The target is an HPt domain-containing protein.

Target sequence: MFSSGSSEVNEDSDPSHPGSVDDSTGLPVVPLAEHPILDLAEFQLLEDQVDNPLIARTFAGDFAKLWVKRYEILATAVERGDVAAALNAVLSLRTSSIMVGGVRLAVLAAQLEERIRKSELREARPLLKEVAECGHLTVQELKDSYVLRND

Starting minibinder sequence: METKEEKEKRKKELKKLIKELKEKIEKLKELMEKKKKGEDKEIEKKYLKLIEKMVEQLEKELKSENPNFEFIKYSLKFFLSIIDDRYDDWKN

Folding the sequences together gives this model.
Amino acid sequence: MFSSGSSEVNEDSDPSHPGSVDDSTGLPVVPLAEHPILDLAEFQLLEDQVDNPLIARTFAGDFAKLWVKRYEILATAVERGDVAAALNAVLSLRTSSIMVGGVRLAVLAAQLEERIRKSELREARPLLKEVAECGHLTVQELKDSYVLRND
Amino acid sequence: METKEEKEKRKKELKKLIKELKEKIEKLKELMEKKKKGEDKEIEKKYLKLIEKMVEQLEKELKSENPNFEFIKYSLKFFLSIIDDRYDDWKN
């Protein structure tokens, strides 16, 4: 079972005071660099839901295959000033990043989402570069790790 | 705070997305049965079963007291994009 917004898992892992969890990602509120590019524990939750690890890897492969197109939709919407399209694209990115364990990308997507919701698209543009770089790293780690390794 | 009416409208919208996704999954299965790729079919059938299990979990979440409507919506949209892409692959 993959996380339904990650809130249940985070609530269980911080029983004393849950105030340090980001509502949009369900992840701890810590500096960006403390989030790994790929969280294998999240991916292992997906693997536990299936009877064959190849199936979980195929799901992550779809994420990697579709990354460039999905990023281009987001970037075009932000550059065009299309707040509604940008919001739709960034919410899709945040959600799918959580599913594959791309937790740093999910946090960046949440930061970009905040700017888009406030119609602060000028401030959103520098974050697009960080999203592009982090998304590329996420795809690279998926391909280089045992998750997508075909050799 | 969302009203009950607003929550019911969001539930109805998401039920439509689920129906669309299930229909597309069935169309993909039909296309696959017409093709003569035995090994690829078995792996793909297992993968589609995974997607169906995930959709079932989203359906359970939708029926809960405080559904995460945003997570459900954008998970379904991601699954739709996956199914559309794979349909195009099998069609060729």

Every structure and every effect on binding described here comes from computation, not experiment.

Is predicted binding preserved, improved, or reduced when the starting binder receives the mutation F78M? Greatly reduced. F78, on the binder's third helix, rests against target F59, F63, R70, S96 and M99. With methionine, no reliable bound arrangement emerges, suggesting that a flexible, slimmer hydrophobic chain cannot replace the ring. The starting design remains the reference, meaning the best design so far.

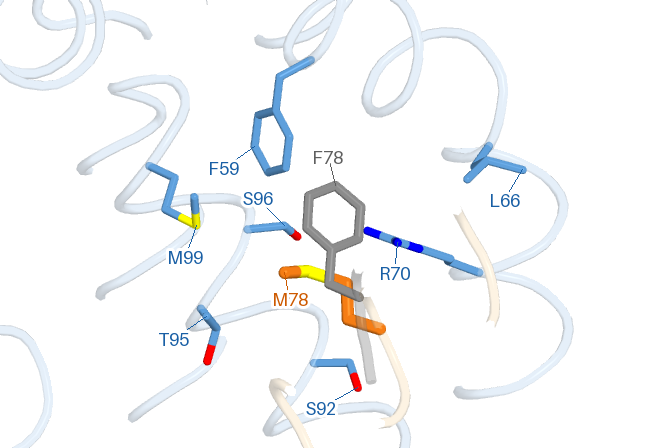
F78M near target F59, R70, S96 and M99, with the old side chain gray, the new one orange and target residues blue. Throughout, dashed lines are the polar contacts of just the one model drawn; some don't hold up in repeat predictions, and the text doesn't count them.

Does E70P compromise predicted binding relative to the reference? No, it roughly matches it. Binder E70, also on helix 3, touches target L91 and forms salt bridges with R94 and R117, but lies near the like-charged E113. Proline keeps no consistent contact, so the glutamate's net contribution seems small. E70 stays.

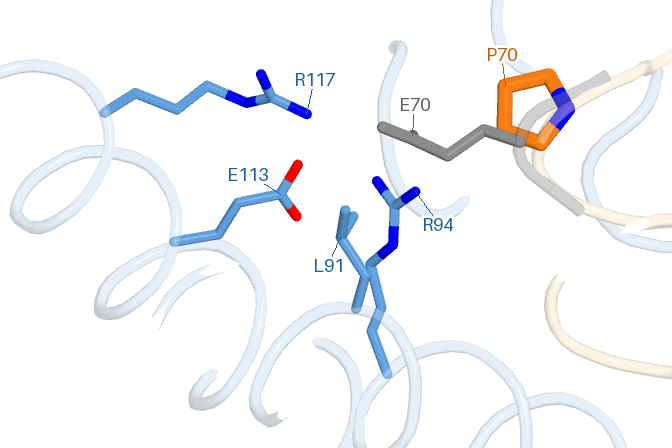
E70P beside target L91, R94, E113 and R117.

Does Y74Q improve the fit with the target? No, modelled binding worsens. Y74, on binder helix 3, lies against target N88, L91, S92 and T95 and hydrogen-bonds to N88. Glutamine keeps the other contacts but loses N88, and the salt bridges of binder E70 also disappear. A flexible chain probably covers this surface less well than a flat ring, and the mutation is dropped.

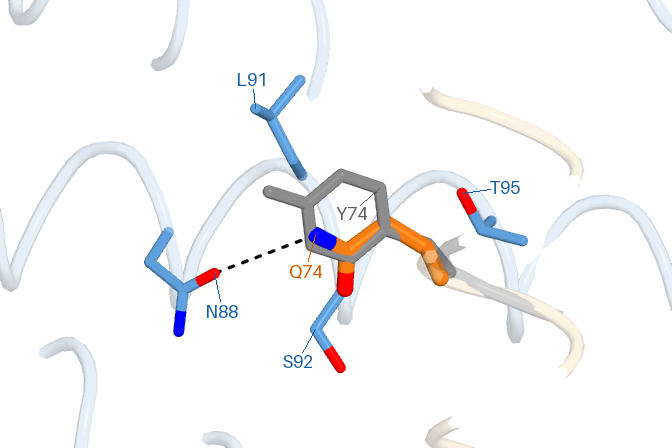
Y74Q with target N88, L91, S92 and T95.

Could you check whether I43F gives the target a stronger partner than the reference? Yes, a stronger one is predicted. On binder helix 2, I43 only grazes target L54, whereas phenylalanine settles against L54, I55 and T58. The larger side chain likely buries a mostly nonpolar patch that isoleucine cannot reach. This design becomes the reference.

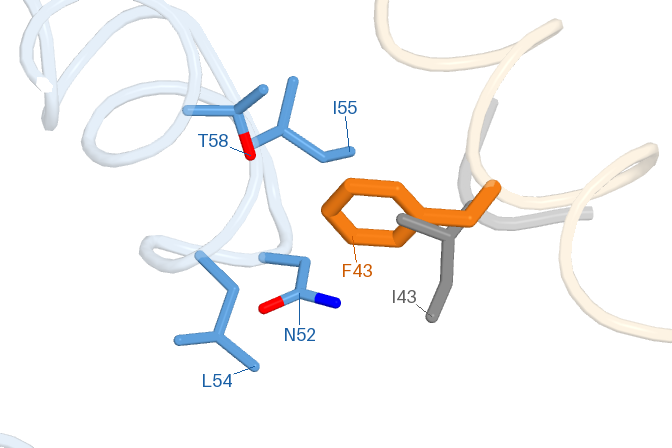
I43F next to target L54, I55 and T58.

Following I82Y, is computed binding preserved, improved, or reduced? Sharply reduced. I82, on binder helix 3, sits against target F59 and D62. The tyrosine variant cannot be placed on the target with confidence, so its contacts are unknown, though a long ring with a polar tip may not fit here. Isoleucine is retained.

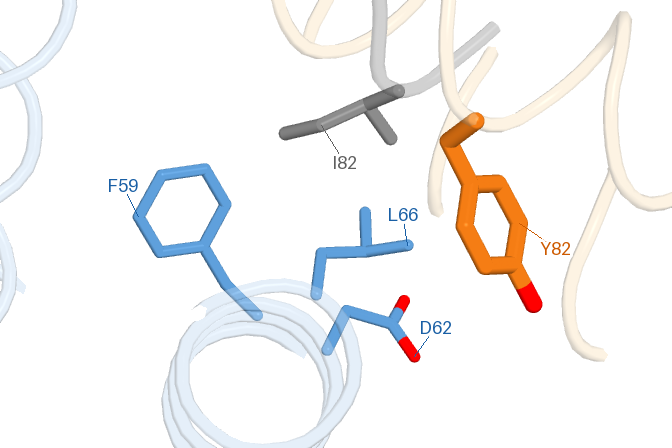
I82Y near target F59, D62 and L66.

Is Y74F expected to compromise binding? No, it is about level with the reference. Phenylalanine gives up the hydrogen bond to target N88 but still covers N88, L91, S92 and T95. Read alongside the glutamine trial, this suggests that the ring matters more than the hydroxyl. The reference keeps Y74.

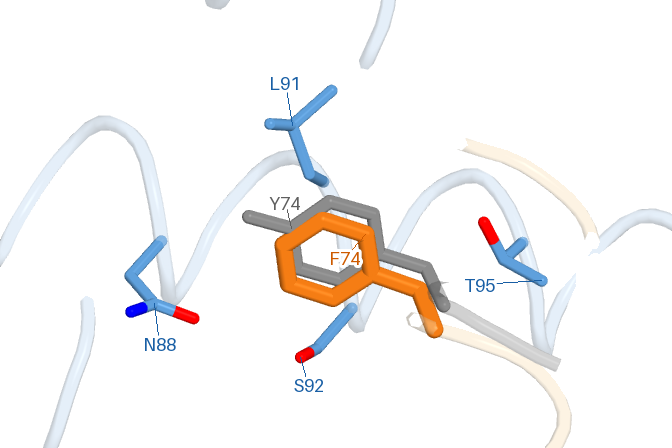
Y74F against target N88, L91, S92 and T95.

Does F78S make the interface more complementary? No, predicted binding is far worse. Serine hydrogen-bonds to target R70 but gives up the ring's packing against F59, F63, R70 and S96. Elsewhere, binder Y47 no longer packs against target D62, and binder D89 loses its salt bridge to target K65. As with methionine, the missing aromatic bulk is the likely cause, and F78 stays.

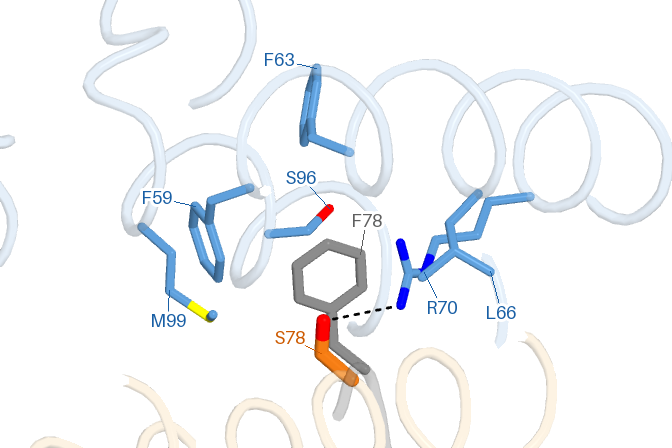
F78S among target F59, F63, R70, S96 and M99.

Would R86F give the target a stronger partner? No, a much weaker one, by prediction. R86, on binder helix 3, forms a salt bridge with target D62, and the phenylalanine variant yields no dependable model of the complex. A nonpolar ring plausibly crowds the carboxylate while offering it no polar partner. The mutation is discarded.

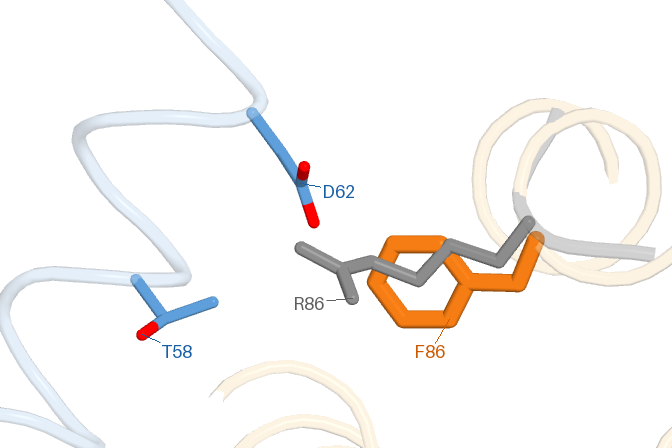
R86F near target T58 and D62, with the variant laid onto the earlier design's pose.

Does K53Y preserve, improve, or reduce modelled binding? It roughly preserves it. K53, on binder helix 2, touches target Q49 and hydrogen-bonds to its backbone. Tyrosine keeps the contact, loses the bond and reaches nothing new, so neither that bond nor extra bulk appears to matter much. The reference is unchanged.

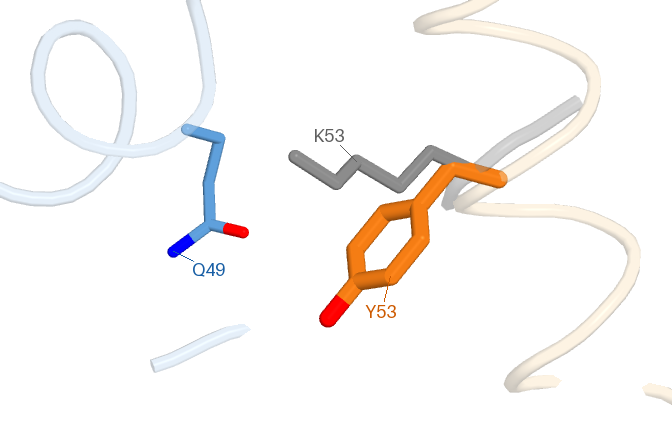
K53Y beside target Q49.

Does R86H compromise computed binding relative to the reference? No, the two are comparable. Histidine replaces the salt bridge with a hydrogen bond and packing against target D62, although binder Y47 stops packing on that residue. Given the phenylalanine result, D62 seems to need a polar partner here, but not necessarily a full positive charge. R86 is kept.

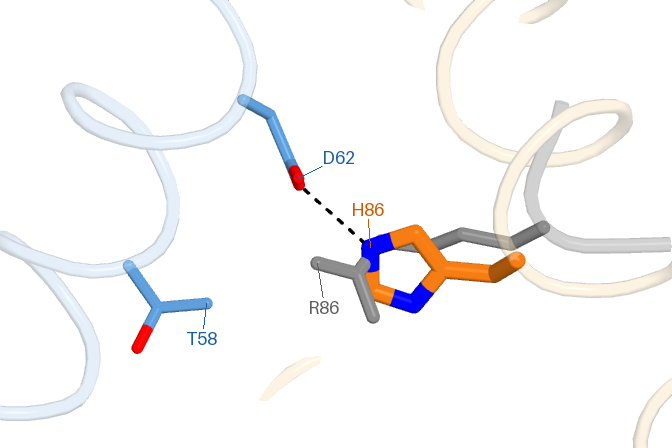
R86H alongside target T58 and D62.

Does L50F improve complementarity with the target? Yes, predicted binding improves. L50, on binder helix 2, contacts target L46, V50 and I55, and phenylalanine keeps these while extending to F59. Neighboring binder residues lose contacts: K46 with target I55, I51 with F59, and K53 its bond to the Q49 backbone. Fuller filling of this hydrophobic patch apparently outweighs those losses. The design carrying I43F+L50F is the new reference.

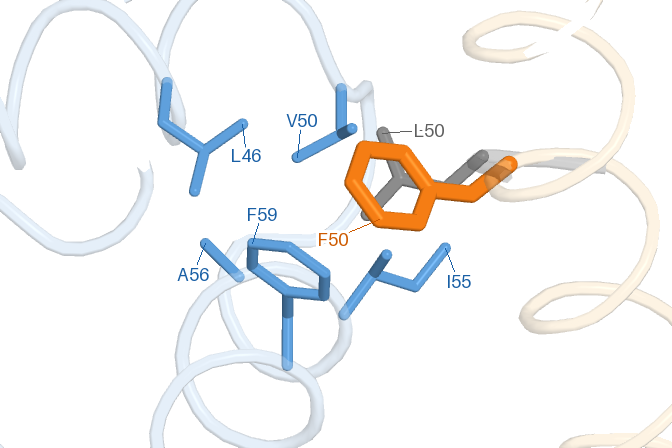
L50F among target L46, V50, I55 and F59.

Could you check whether Y47F makes a stronger partner for the target? No, it is modelled as a weaker one. Y47, on binder helix 2, lies across target I55, T58, F59 and D62 and hydrogen-bonds to D62. Phenylalanine retains only T58 and F59, and although binder I51 regains contact with F59, that does not compensate. This hydroxyl probably anchors the ring as well as satisfying the aspartate, so Y47 stays.

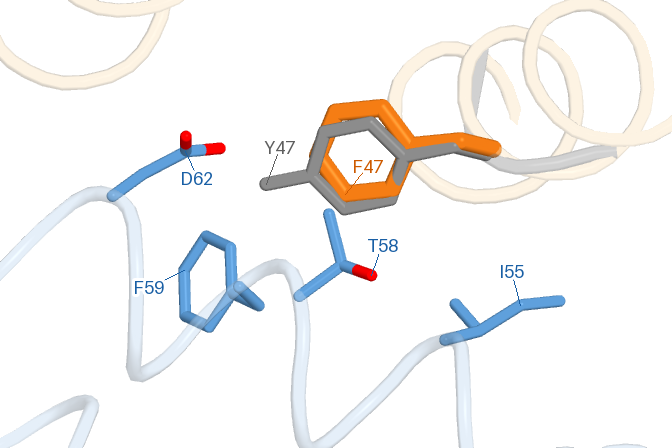
Y47F with target I55, T58, F59 and D62.

Is predicted binding preserved, improved, or reduced by Y74H? Essentially preserved. Histidine covers target N88, L91, S92 and T95 as tyrosine does, and hydrogen-bonds to S92 instead of N88. Tyrosine, phenylalanine and histidine all serve where glutamine falls short, which points to a preference for a flat ring. The reference stands.

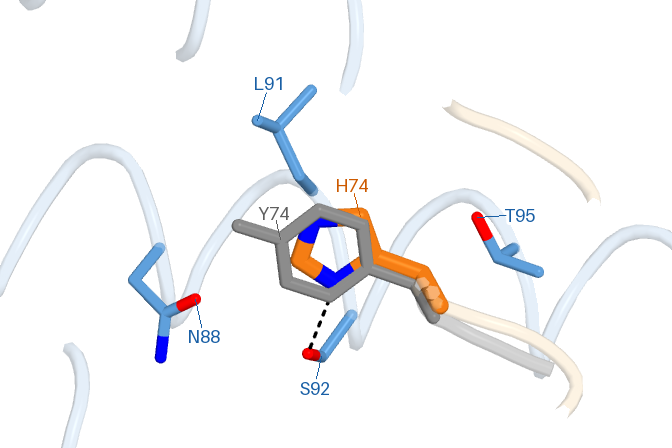
Y74H against target N88, L91, S92 and T95.

Does E70K compromise binding in the prediction? No, it is on a par with the reference. Lysine loses the contact with target L91 and the salt bridges to R94 and R117, and puts a positive charge near R117. The contacts do not explain why this costs so little, but it agrees with the proline trial. The mutation is not adopted.

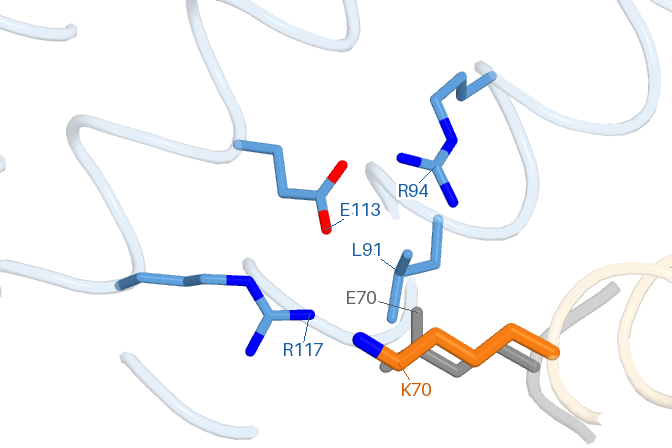
E70K near target L91, R94, E113 and R117.

Does F71Q improve the fit at the interface? No, computed binding is about the same. In the reference, F71 on binder helix 3 rests only on target T95, which glutamine merely brushes. The ring seems to have had little to lose, and the reference keeps it.

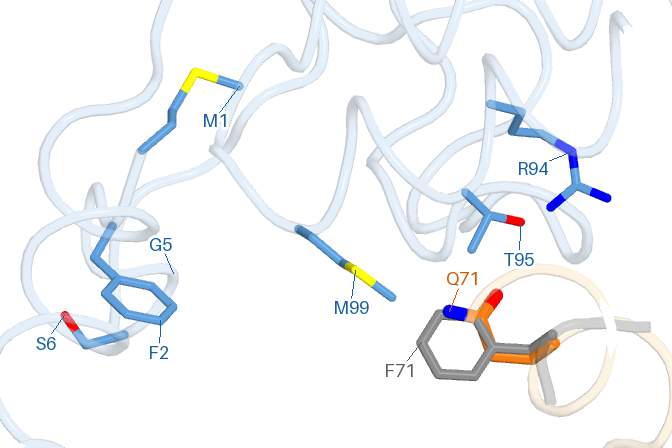
F71Q near target T95, with M1, F2 and M99 also drawn.

Would Y47A offer the target a stronger partner than the reference? No, a far weaker one is predicted. Alanine scarcely reaches target I55 and T58 and loses F59 and D62 altogether. On the other helix, binder F78 loses target F63 and binder D85 loses target L66. The drop exceeds that of Y47F, suggesting that both ring and hydroxyl contribute. Tyrosine is retained.

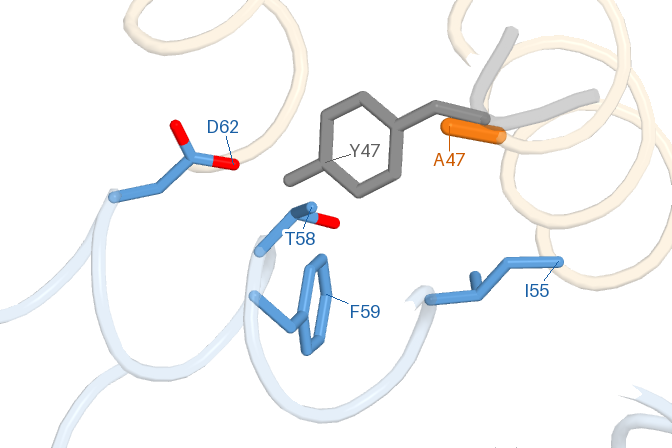
Y47A with target I55, T58, F59 and D62.

The best design overall carries I43F+L50F and is predicted to bind far better than the start, with a confidently modelled interface.

Final sequence: METKEEKEKRKKELKKLIKELKEKIEKLKELMEKKKKGEDKEFEKKYLKFIEKMVEQLEKELKSENPNFEFIKYSLKFFLSIIDDRYDDWKN

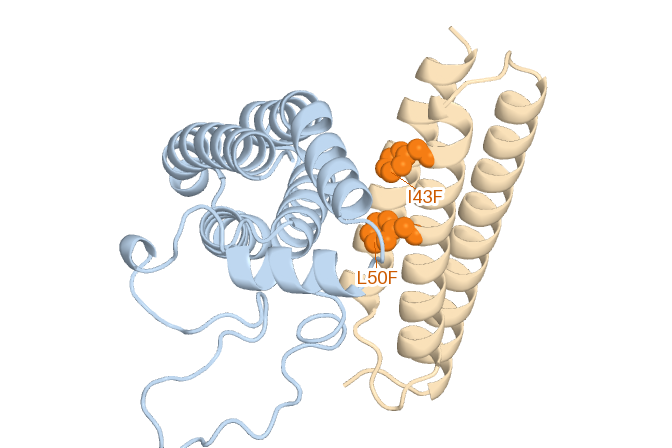
The whole final complex, with the target pale blue, the binder pale orange and the side chains that differ from the start as orange spheres.

The predictions favor a binder that covers the target's hydrophobic surface around I55 and F59 with aromatic rings while giving target D62 polar partners. On binder helix 2, that means phenylalanine at 43 and 50 and tyrosine at 47. On helix 3, they favor phenylalanine at 78, isoleucine over tyrosine at 82, a flat ring at 74, and arginine or histidine at 86. Binder F79, S81, D85 and D89 also contact the target but are untested, while positions 53, 70 and 71 tolerate the mutations tried without gaining from them. The changes to avoid are removing the ring at 47, 74 or 78, placing tyrosine's bulk at 82, and taking away the polar group that meets target D62 from 47 or 86.